Target, DEKNAAC104042 from Brettanomyces: MPFTTTLATTIVPDFQILLTVPTNSDAHTIPITLHVSKEGANTKLGAYVYSIVDTRRSERTVYQSLLNNSDEESVDLAKKLGTLVSRRYSVPSYVSVSGEVGIEEYLPMSREVIRVIEEQGMS
Starting binder, a three-helix minibinder and the first baseline: MESSKQKKKRLYKFKRNILQIFSDQDDDDDDDDDDDLIKYLEEILKGHEEQFQSLKKYFGKNGSSNPEVYKIILAKRLIMIQVLKEVLDELLSQ

Predicted complex (target, then binder):
Amino acid sequence: MPFTTTLATTIVPDFQILLTVPTNSDAHTIPITLHVSKEGANTKLGAYVYSIVDTRRSERTVYQSLLNNSDEESVDLAKKLGTLVSRRYSVPSYVSVSGEVGIEEYLPMSREVIRVIEEQGMS
Amino acid sequence: MESSKQKKKRLYKFKRNILQIFSDQDDDDDDDDDDDLIKYLEEILKGHEEQFQSLKKYFGKNGSSNPEVYKIILAKRLIMIQVLKEVLDELLSQ
Repeated sequence: MPFTTTLATTIVPDFQILLTVPTNSDAHTIPITLHVSKEGANTKLGAYVYSIVDTRRSERTVYQSLLNNSDEESVDLAKKLGTLVSRRYSVPSYVSVSGEVGIEEYLPMSREVIRVIEEQGMS
Repeated sequence: MESSKQKKKRLYKFKRNILQIFSDQDDDDDDDDDDDLIKYLEEILKGHEEQFQSLKKYFGKNGSSNPEVYKIILAKRLIMIQVLKEVLDELLSQ
């Protein structure tokens, strides 16, 4: 993940997040990636969602594709995180959610994701 | 578990949604919007391919403790790159 992106990891109680953040934020062409795991990085791949944003319009519509299906809560969480990241930073995103991570984790997780992304210099 | 046909259906819907962005512009007489989307997708595709190669090298060298997950991630990324190429090809053929 290292040539044009910064690898970052963070732990919020009960889960781990692995991020790749583009090192050239002005380009907006390299995806942000998010791998969320409640029971460690070694669990089976869960929900996997791709998001792309229409940056030509002020509505910033986000289009999503489900790349790997899983339980409804994991899919919903992956979609919510993907929408957040892609809309906020106007970049495509890949989000995976593995393990038993419930939708109630969205708010604390989203705050931590935003904090880490912005610490890496992305606007 | 989801079938291969269901996965293909979701990818077609995603492709149609992106292409529908152009449909919102068809009533206008300006082709500049098509050129802007094409340029955007070309740049996006380049970034996706660069990140894919970087991920492939990273996972190959560092070894995942779960190589099955790593293979699936790379396979899914290739599928998305191909979908974006198909969108771009369709836009260029119009």

Nothing here was tested at the bench: the structures are computed, and every effect on binding is a model's prediction.

## Trial 1: Q6H/Q20K

Both mutations sit on the binder's helix 1. In the baseline, neither Q6 nor Q20 has a steady contact with the target.

Variant Q6H/Q20K, predicted target affinity versus the baseline: similar. The baseline stays.

H6 and K20 find no steady target contact either. Binder F22, which is not mutated, now rests against target I52. Side chains that don't reach the target probably have little to offer it, whatever their chemistry.

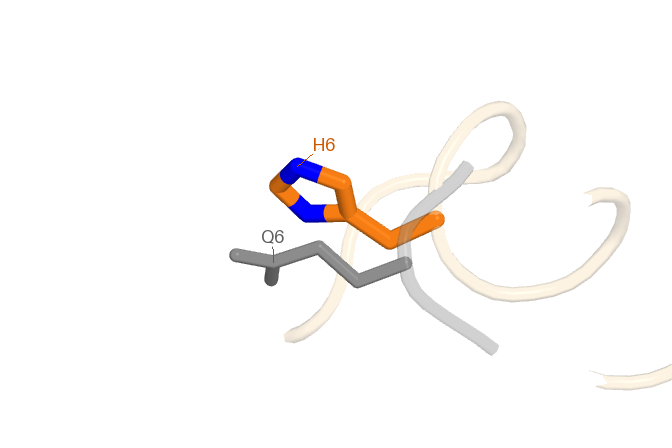
Close-up of Q6H, with the old side chain gray and the new one orange; target residues are blue in these views, but none is close enough to be drawn here. Dashes in these pictures mark polar contacts in a single prediction; the text goes by what most predictions agree on, which may be fewer bonds.

## Trial 2: R10K/D24E/S65I

On helix 1, binder R10 packs on target L66 and its side chain H-bonds to that residue's backbone. D24, in the loop after helix 1, forms a salt bridge with target R57. S65, in the loop before helix 3, has no steady contact.

Looked at R10K/D24E/S65I today. Predicted call: does nothing to binding. The baseline stays.

K10 loses both L66 contacts and only grazes target N69, while E24 keeps just a light touch on R57. I65 gains a contact with target H35, which may offset part of the loss.

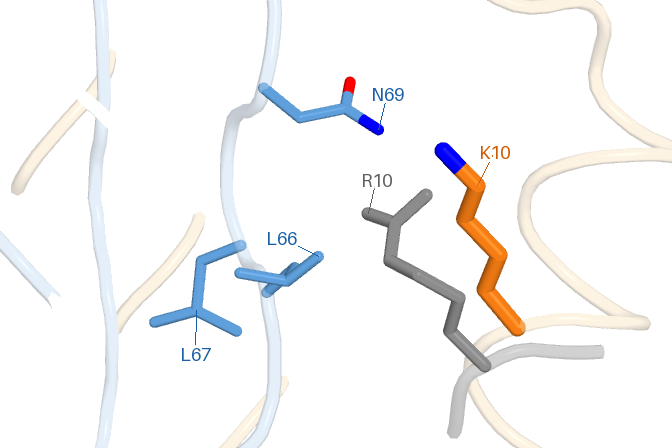
Close-up of R10K, with target residues L66, L67 and N69.

## Trial 3: N17F/G47A

Binder N17, on helix 1, packs on target Y63. Binder G47, on helix 2, lies close to target T29, I30 and P31 but makes only slight contact.

If we introduce N17F/G47A, what we will see, by prediction, is steady binding. The baseline stays.

F17 still packs on Y63, and A47 now packs on I30. Elsewhere the binder gives up three contacts: F14 with target Q64, I44 with P92, and H48 with Y50. Gains and losses plausibly cancel.

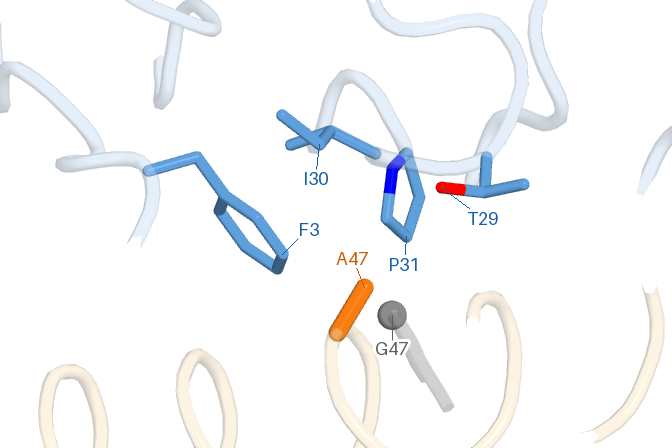
Close-up of G47A, with target residues F3, T29, I30 and P31.

## Trial 4: R10M/L37W/N66L

R10 again starts with its packing and H-bond at target L66. Binder L37, early in helix 2, brushes target R56. N66, in the loop before helix 3, lightly touches target N42, T43 and K44.

Adding R10M/L37W/N66L to the binder should, the model says, make binding no different. The baseline stays.

M10 keeps the packing on L66 but cannot replace the side-chain H-bond. W37 packs on R56, and L66 of the binder touches nothing steadily. Binder Y70 gains target H35 while V69 loses K44. The larger surface of W37 may help balance the losses.

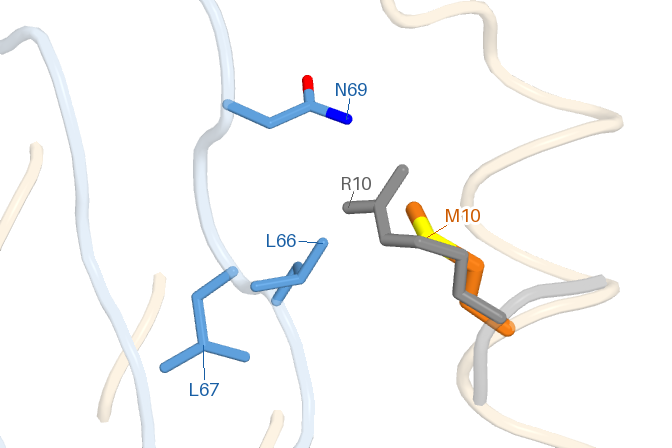
Close-up of R10M, with target residues L66, L67 and N69.

## Trial 5: D33N/E50D/K76A

Binder D33, in the loop before helix 2, brushes target R56. E50, on helix 2, packs on target F3. K76, on helix 3, packs on target Y48 and L67, and its side chain H-bonds to the backbone of L67.

As a variant of the baseline, D33N/E50D/K76A is predicted to be a weaker binder of the target. The baseline stays.

N33 has no steady contact and D50 only skims F3, though binder Q51 now packs there. A76 keeps Y48 but loses L67 entirely. Alanine is probably too short to do lysine's work, but the three mutations came together, so the blame can't be assigned.

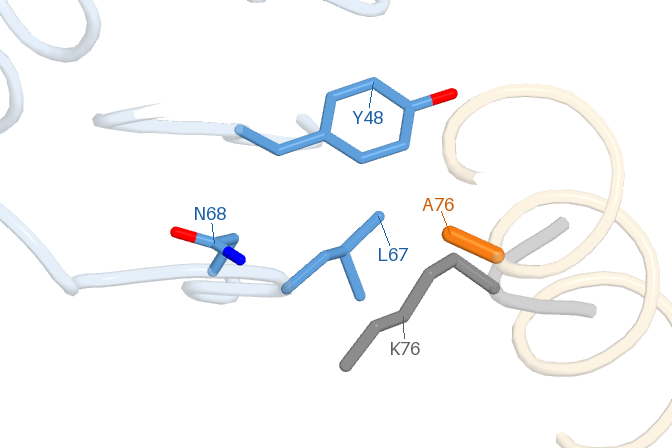
Close-up of K76A, with target residues Y48, L67 and N68.

## Trial 6: I44A/Q51R/K76Q

Binder I44, on helix 2, packs on target T29 and P92. Q51, two turns along, packs on target P31 and H-bonds to that residue's backbone and to T20. K76 holds target Y48 and L67 as before.

Variant I44A/Q51R/K76Q, predicted target affinity versus the baseline: much lower. The baseline stays.

The model no longer places the binder with confidence, so there are no new contacts to read. I44A removes greasy bulk and K76Q removes a positive charge; either could matter, but the trial can't separate them from Q51R.

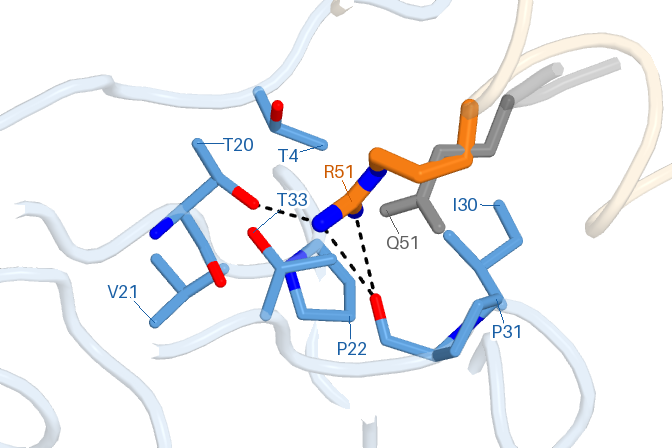
Close-up of Q51R, with target residues T4, T20, V21, P22, I30, P31 and T33.

## Trial 7: I21L/Y40F/E43D

Binder I21, at the end of helix 1, packs on target D54 and Y63. On helix 2, Y40 lightly touches target I52, V53 and T55, and E43 packs on target T29.

Looked at I21L/Y40F/E43D today. Predicted call: does nothing to binding. The baseline stays.

L21 keeps Y63 but drops D54, F40 now packs on target R56, and D43 stays on T29. These are conservative swaps, and the size and character of the side chains change little.

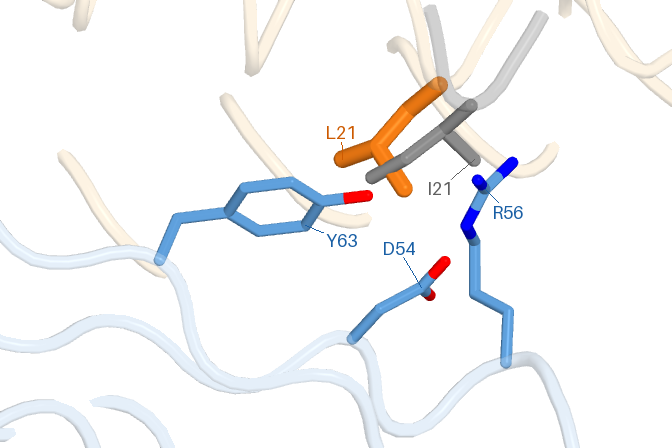
Close-up of I21L, with target residues D54, R56 and Y63.

## Trial 8: I44Q/G47E/R77V

I44 starts from its packing on target T29 and P92, and G47 from its slight touch on T29, I30 and P31. Binder R77, on helix 3, packs on target Y94 and H-bonds to Y48.

If we introduce I44Q/G47E/R77V, what we will see, by prediction, is far looser binding. The baseline stays.

Again the model settles on no trustworthy placement, so new contacts can't be listed. Two mutations put polar or charged groups beside target isoleucine and proline, and the third removes a side chain able to H-bond. Any of these may contribute.

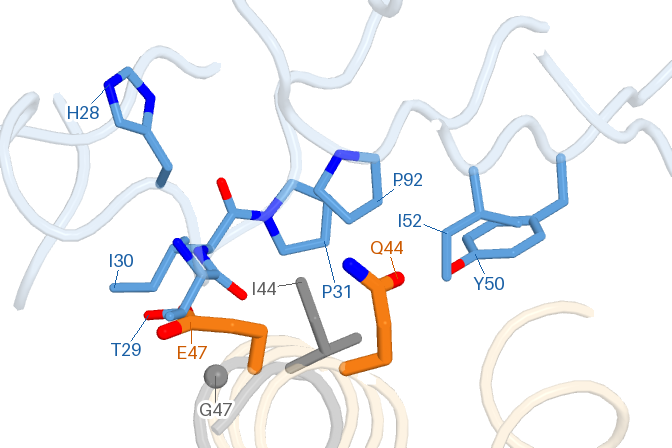
Close-up of I44Q and G47E, laid onto the earlier design's pose, with target residues H28, T29, I30, P31, Y50, I52 and P92.

## Trial 9: L11Q/Q25S/H48V

Binder L11, on helix 1, brushes target S65 and L67, and Q25, in the following loop, brushes R57. H48, on helix 2, packs on target P31, Y50, P92 and Y94 and H-bonds to Y50.

Adding L11Q/Q25S/H48V to the binder should, by prediction, make binding much weaker. The baseline stays.

No reliable placement comes back here either. H48 had by far the most contacts of the three, and valine's side chain cannot H-bond to Y50, so H48V is a reasonable suspect, though not an isolated one.

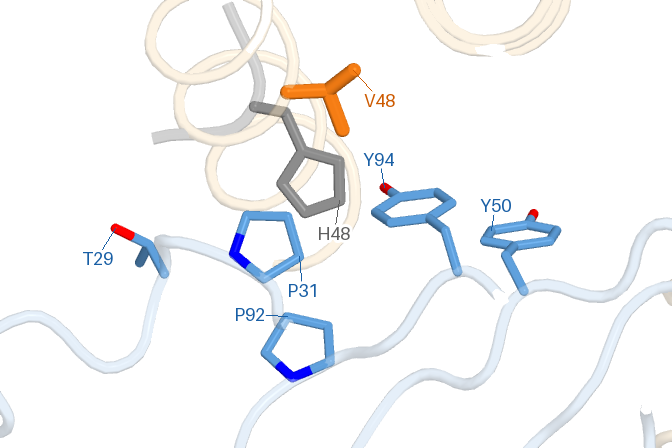
Close-up of H48V, with target residues T29, P31, Y50, P92 and Y94.

## Trial 10: E50K/S65G/N66Q

E50 packs on target F3, S65 touches nothing steadily, and N66 grazes target N42, T43 and K44.

As a variant of the baseline, E50K/S65G/N66Q is predicted to be an equally effective binder of the target. The baseline stays.

K50 still packs on F3 despite its reversed charge, G65 remains without contact, and Q66 only grazes T43. The backbone of binder I21 gains an H-bond to target R56. Contact with F3 probably depends little on the charge at position 50.

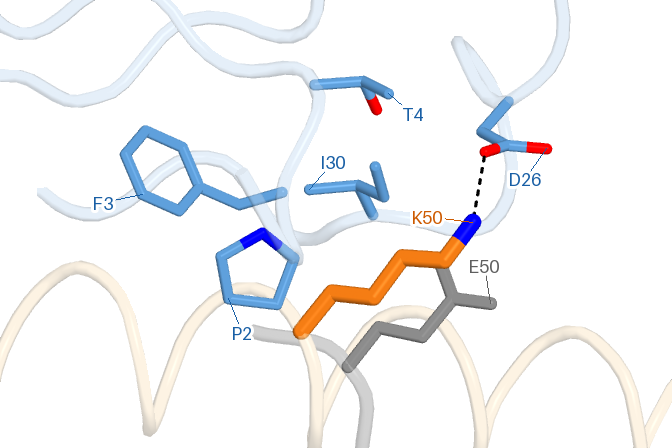
Close-up of E50K, with target residues P2, F3, T4, D26 and I30.

## Trial 11: G47A/Y58F/I73M

G47 barely meets target T29, I30 and P31. Binder Y58, near the end of helix 2, packs on target L7. I73, on helix 3, packs on target H35 and Y48.

Variant G47A/Y58F/I73M, predicted target affinity versus the baseline: higher. All three mutations are carried forward into the new baseline.

A47 packs on I30. F58 covers T5, L7 and L18, and M73 keeps H35 and Y48 while its backbone H-bonds to Y48. Binder Y40 gains an H-bond to the backbone of target H28, and Q51 reaches F3, but R77 loses its H-bond to Y48. Added nonpolar contact is the likely theme; no single mutation can claim the gain.

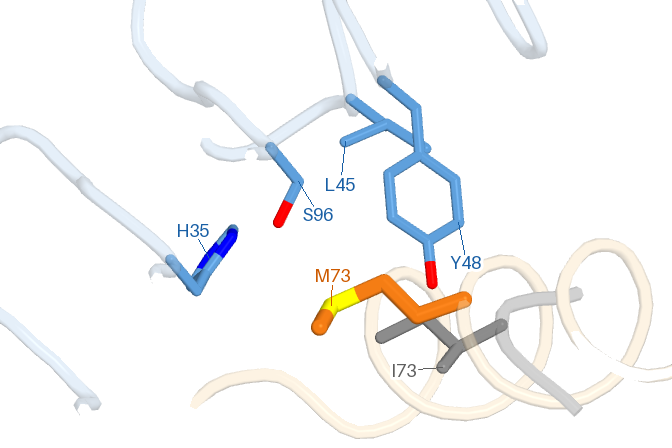
Close-up of I73M, with target residues H35, L45, Y48 and S96.

## Trial 12: F22Q/K76V

Binder F22, at the end of helix 1, brushes target R56. K76 still packs on target Y48 and L67 and H-bonds to the backbone of L67.

Looked at F22Q/K76V today. Predicted call: reduces binding. The baseline stays.

Q22 has no steady contact. V76 keeps Y48 and L67 and adds Y94, but valine's side chain can't make the lost H-bond. Binder Y40 also trades its H-bond at H28 for one to the backbone of V53. Loss of lysine's polar end may outweigh the extra packing, though F22Q could share the blame.

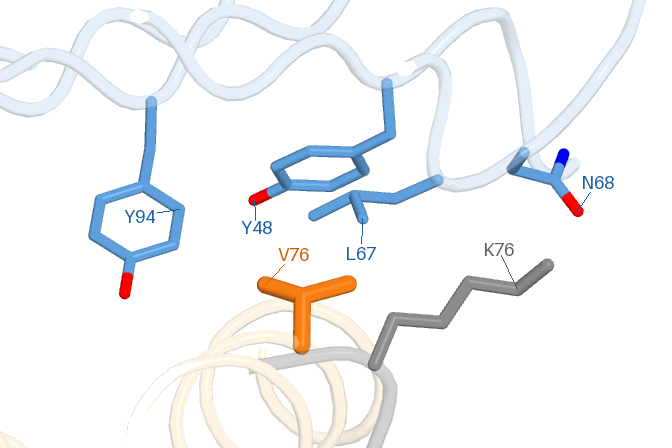
Close-up of K76V, with target residues Y48, L67, N68 and Y94.

## Trial 13: L37R/I44L

In the current baseline, binder L37 packs on target R56, and I44 packs on target T29.

If we introduce L37R/I44L, what we will see, by prediction, is tighter binding. Both mutations are carried forward into the new baseline.

L44 packs on both T29 and P92, a nonpolar fit that likely helps. R37 still packs on R56 but sets two positive charges close together, so the contacts don't show why it would help. Binder A47 gains T29, E50 gains P2, and R77 regains its H-bond to Y48, while F58 drops T5.

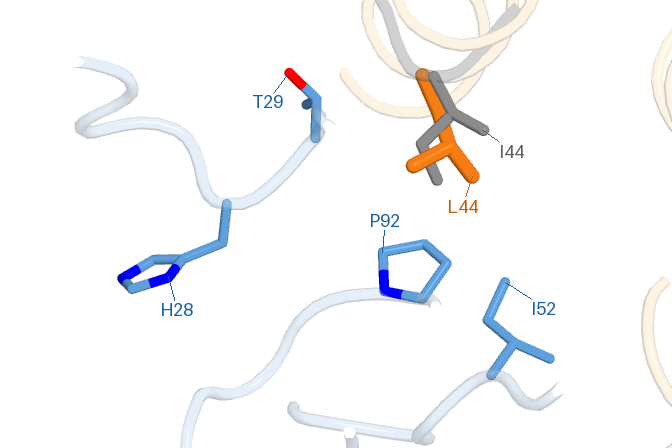
Close-up of I44L, with target residues H28, T29, I52 and P92.

## Trial 14: F14I/M80E

Binder F14, on helix 1, packs on target Y50, I52, Y63, Q64 and S65. M80, on helix 3, packs on target Y50, S65, L67 and Y94.

Adding F14I/M80E to the binder should, the model says, make binding no different. The baseline stays.

I14 shifts to target L67 and loses all five earlier contacts. E80 H-bonds to Y50 and Y94 while still packing on both and on L67. Those polar contacts with two tyrosines may compensate for the missing aromatic ring.

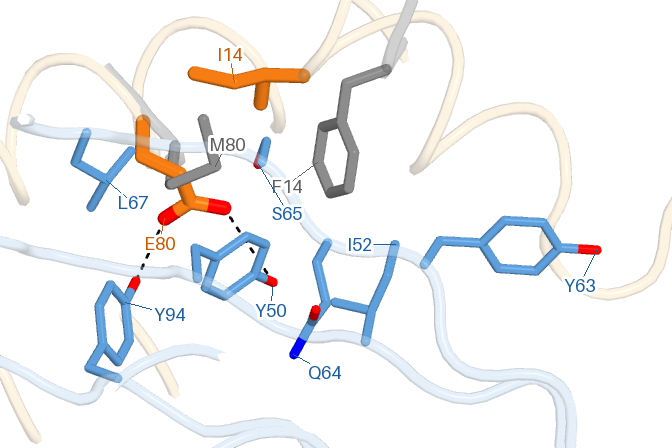
Close-up of M80E and F14I, with target residues Y50, I52, Y63, Q64, S65, L67 and Y94.

## Trial 15: N17F/M73L/R77M

N17 packs on target Y63. M73 packs on target H35, Y48 and S96, with a backbone H-bond to Y48. R77 packs on target Y94 and H-bonds to T33 and Y48.

As a variant of the baseline, N17F/M73L/R77M is predicted to be a weaker binder of the target. The baseline stays.

The pose shifts. F17 takes over Y50, I52, Q64 and S65 as well as Y63, and F14 moves to L67. L73 keeps its contacts and adds L45. M77 keeps Y94 but loses both H-bonds, which methionine's side chain can't replace; that is a likely cost, but not an isolated one.

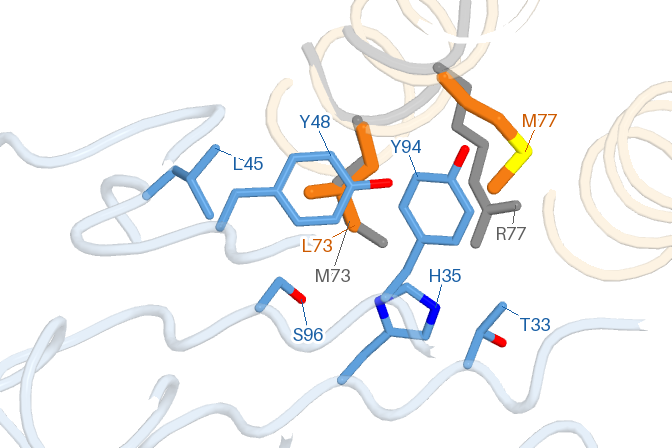
Close-up of M73L and R77M, with target residues T33, H35, L45, Y48, Y94 and S96.

## Trial 16: I21L/E50A/Y70F

I21 packs on target D54 and Y63, with a backbone H-bond to R56. E50 packs on target P2, and binder Y70, on helix 3, grazes target H35.

Variant I21L/E50A/Y70F, predicted target affinity versus the baseline: similar. The baseline stays.

L21 gains I52 but loses the backbone H-bond, A50 touches nothing steadily, and F70 packs on H35. Small gains and losses again seem to balance.

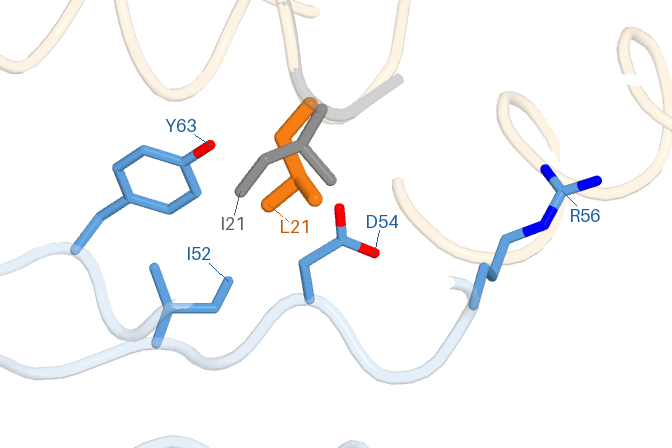
Close-up of I21L, with target residues I52, D54, R56 and Y63.

## Where the baseline ends

The overall best is the start plus G47A/Y58F/I73M and L37R/I44L, predicted to bind far better than the starting design: MESSKQKKKRLYKFKRNILQIFSDQDDDDDDDDDDDRIKYLEELLKAHEEQFQSLKKFFGKNGSSNPEVYKIMLAKRLIMIQVLKEVLDELLSQ

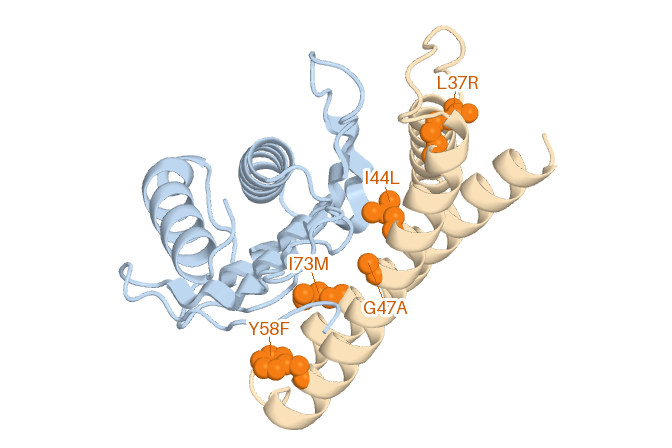
The whole final complex, target pale blue and binder pale orange, with the side chains that differ from the start as orange spheres.

## What this target wants from a binder

The predictions favor a nonpolar helix 2 against target T29, I30, P92, L7 and L18: leucine at 44, alanine at 47, phenylalanine at 58. Glutamine at 44 and glutamate at 47 appear together in a variant that collapses, so polar groups there look risky. H48 and Q51 combine packing with H-bonds and are best kept, though each was changed only alongside other residues.

On helix 3, methionine at 73 suits target H35 and Y48. K76 deserves the most protection: alanine, glutamine and valine all appear in weaker variants, always in company. R77 likewise looks worth keeping for its H-bonds to T33 and Y48, since valine and methionine both appear in losing combinations.

Helix 1 covers target Y63 and its neighbors and tolerates more. Leucine at 21 costs nothing visible, and neither lysine nor methionine at 10 changes the outcome. F14 can give way to isoleucine when M80E comes with it; neither was tried alone. Position 50 also looks forgiving: lysine and alanine both appear in neutral variants.

The main things to avoid, then, are polar groups against the isoleucine and proline patch, and trading away K76 or R77 for nonpolar contact alone.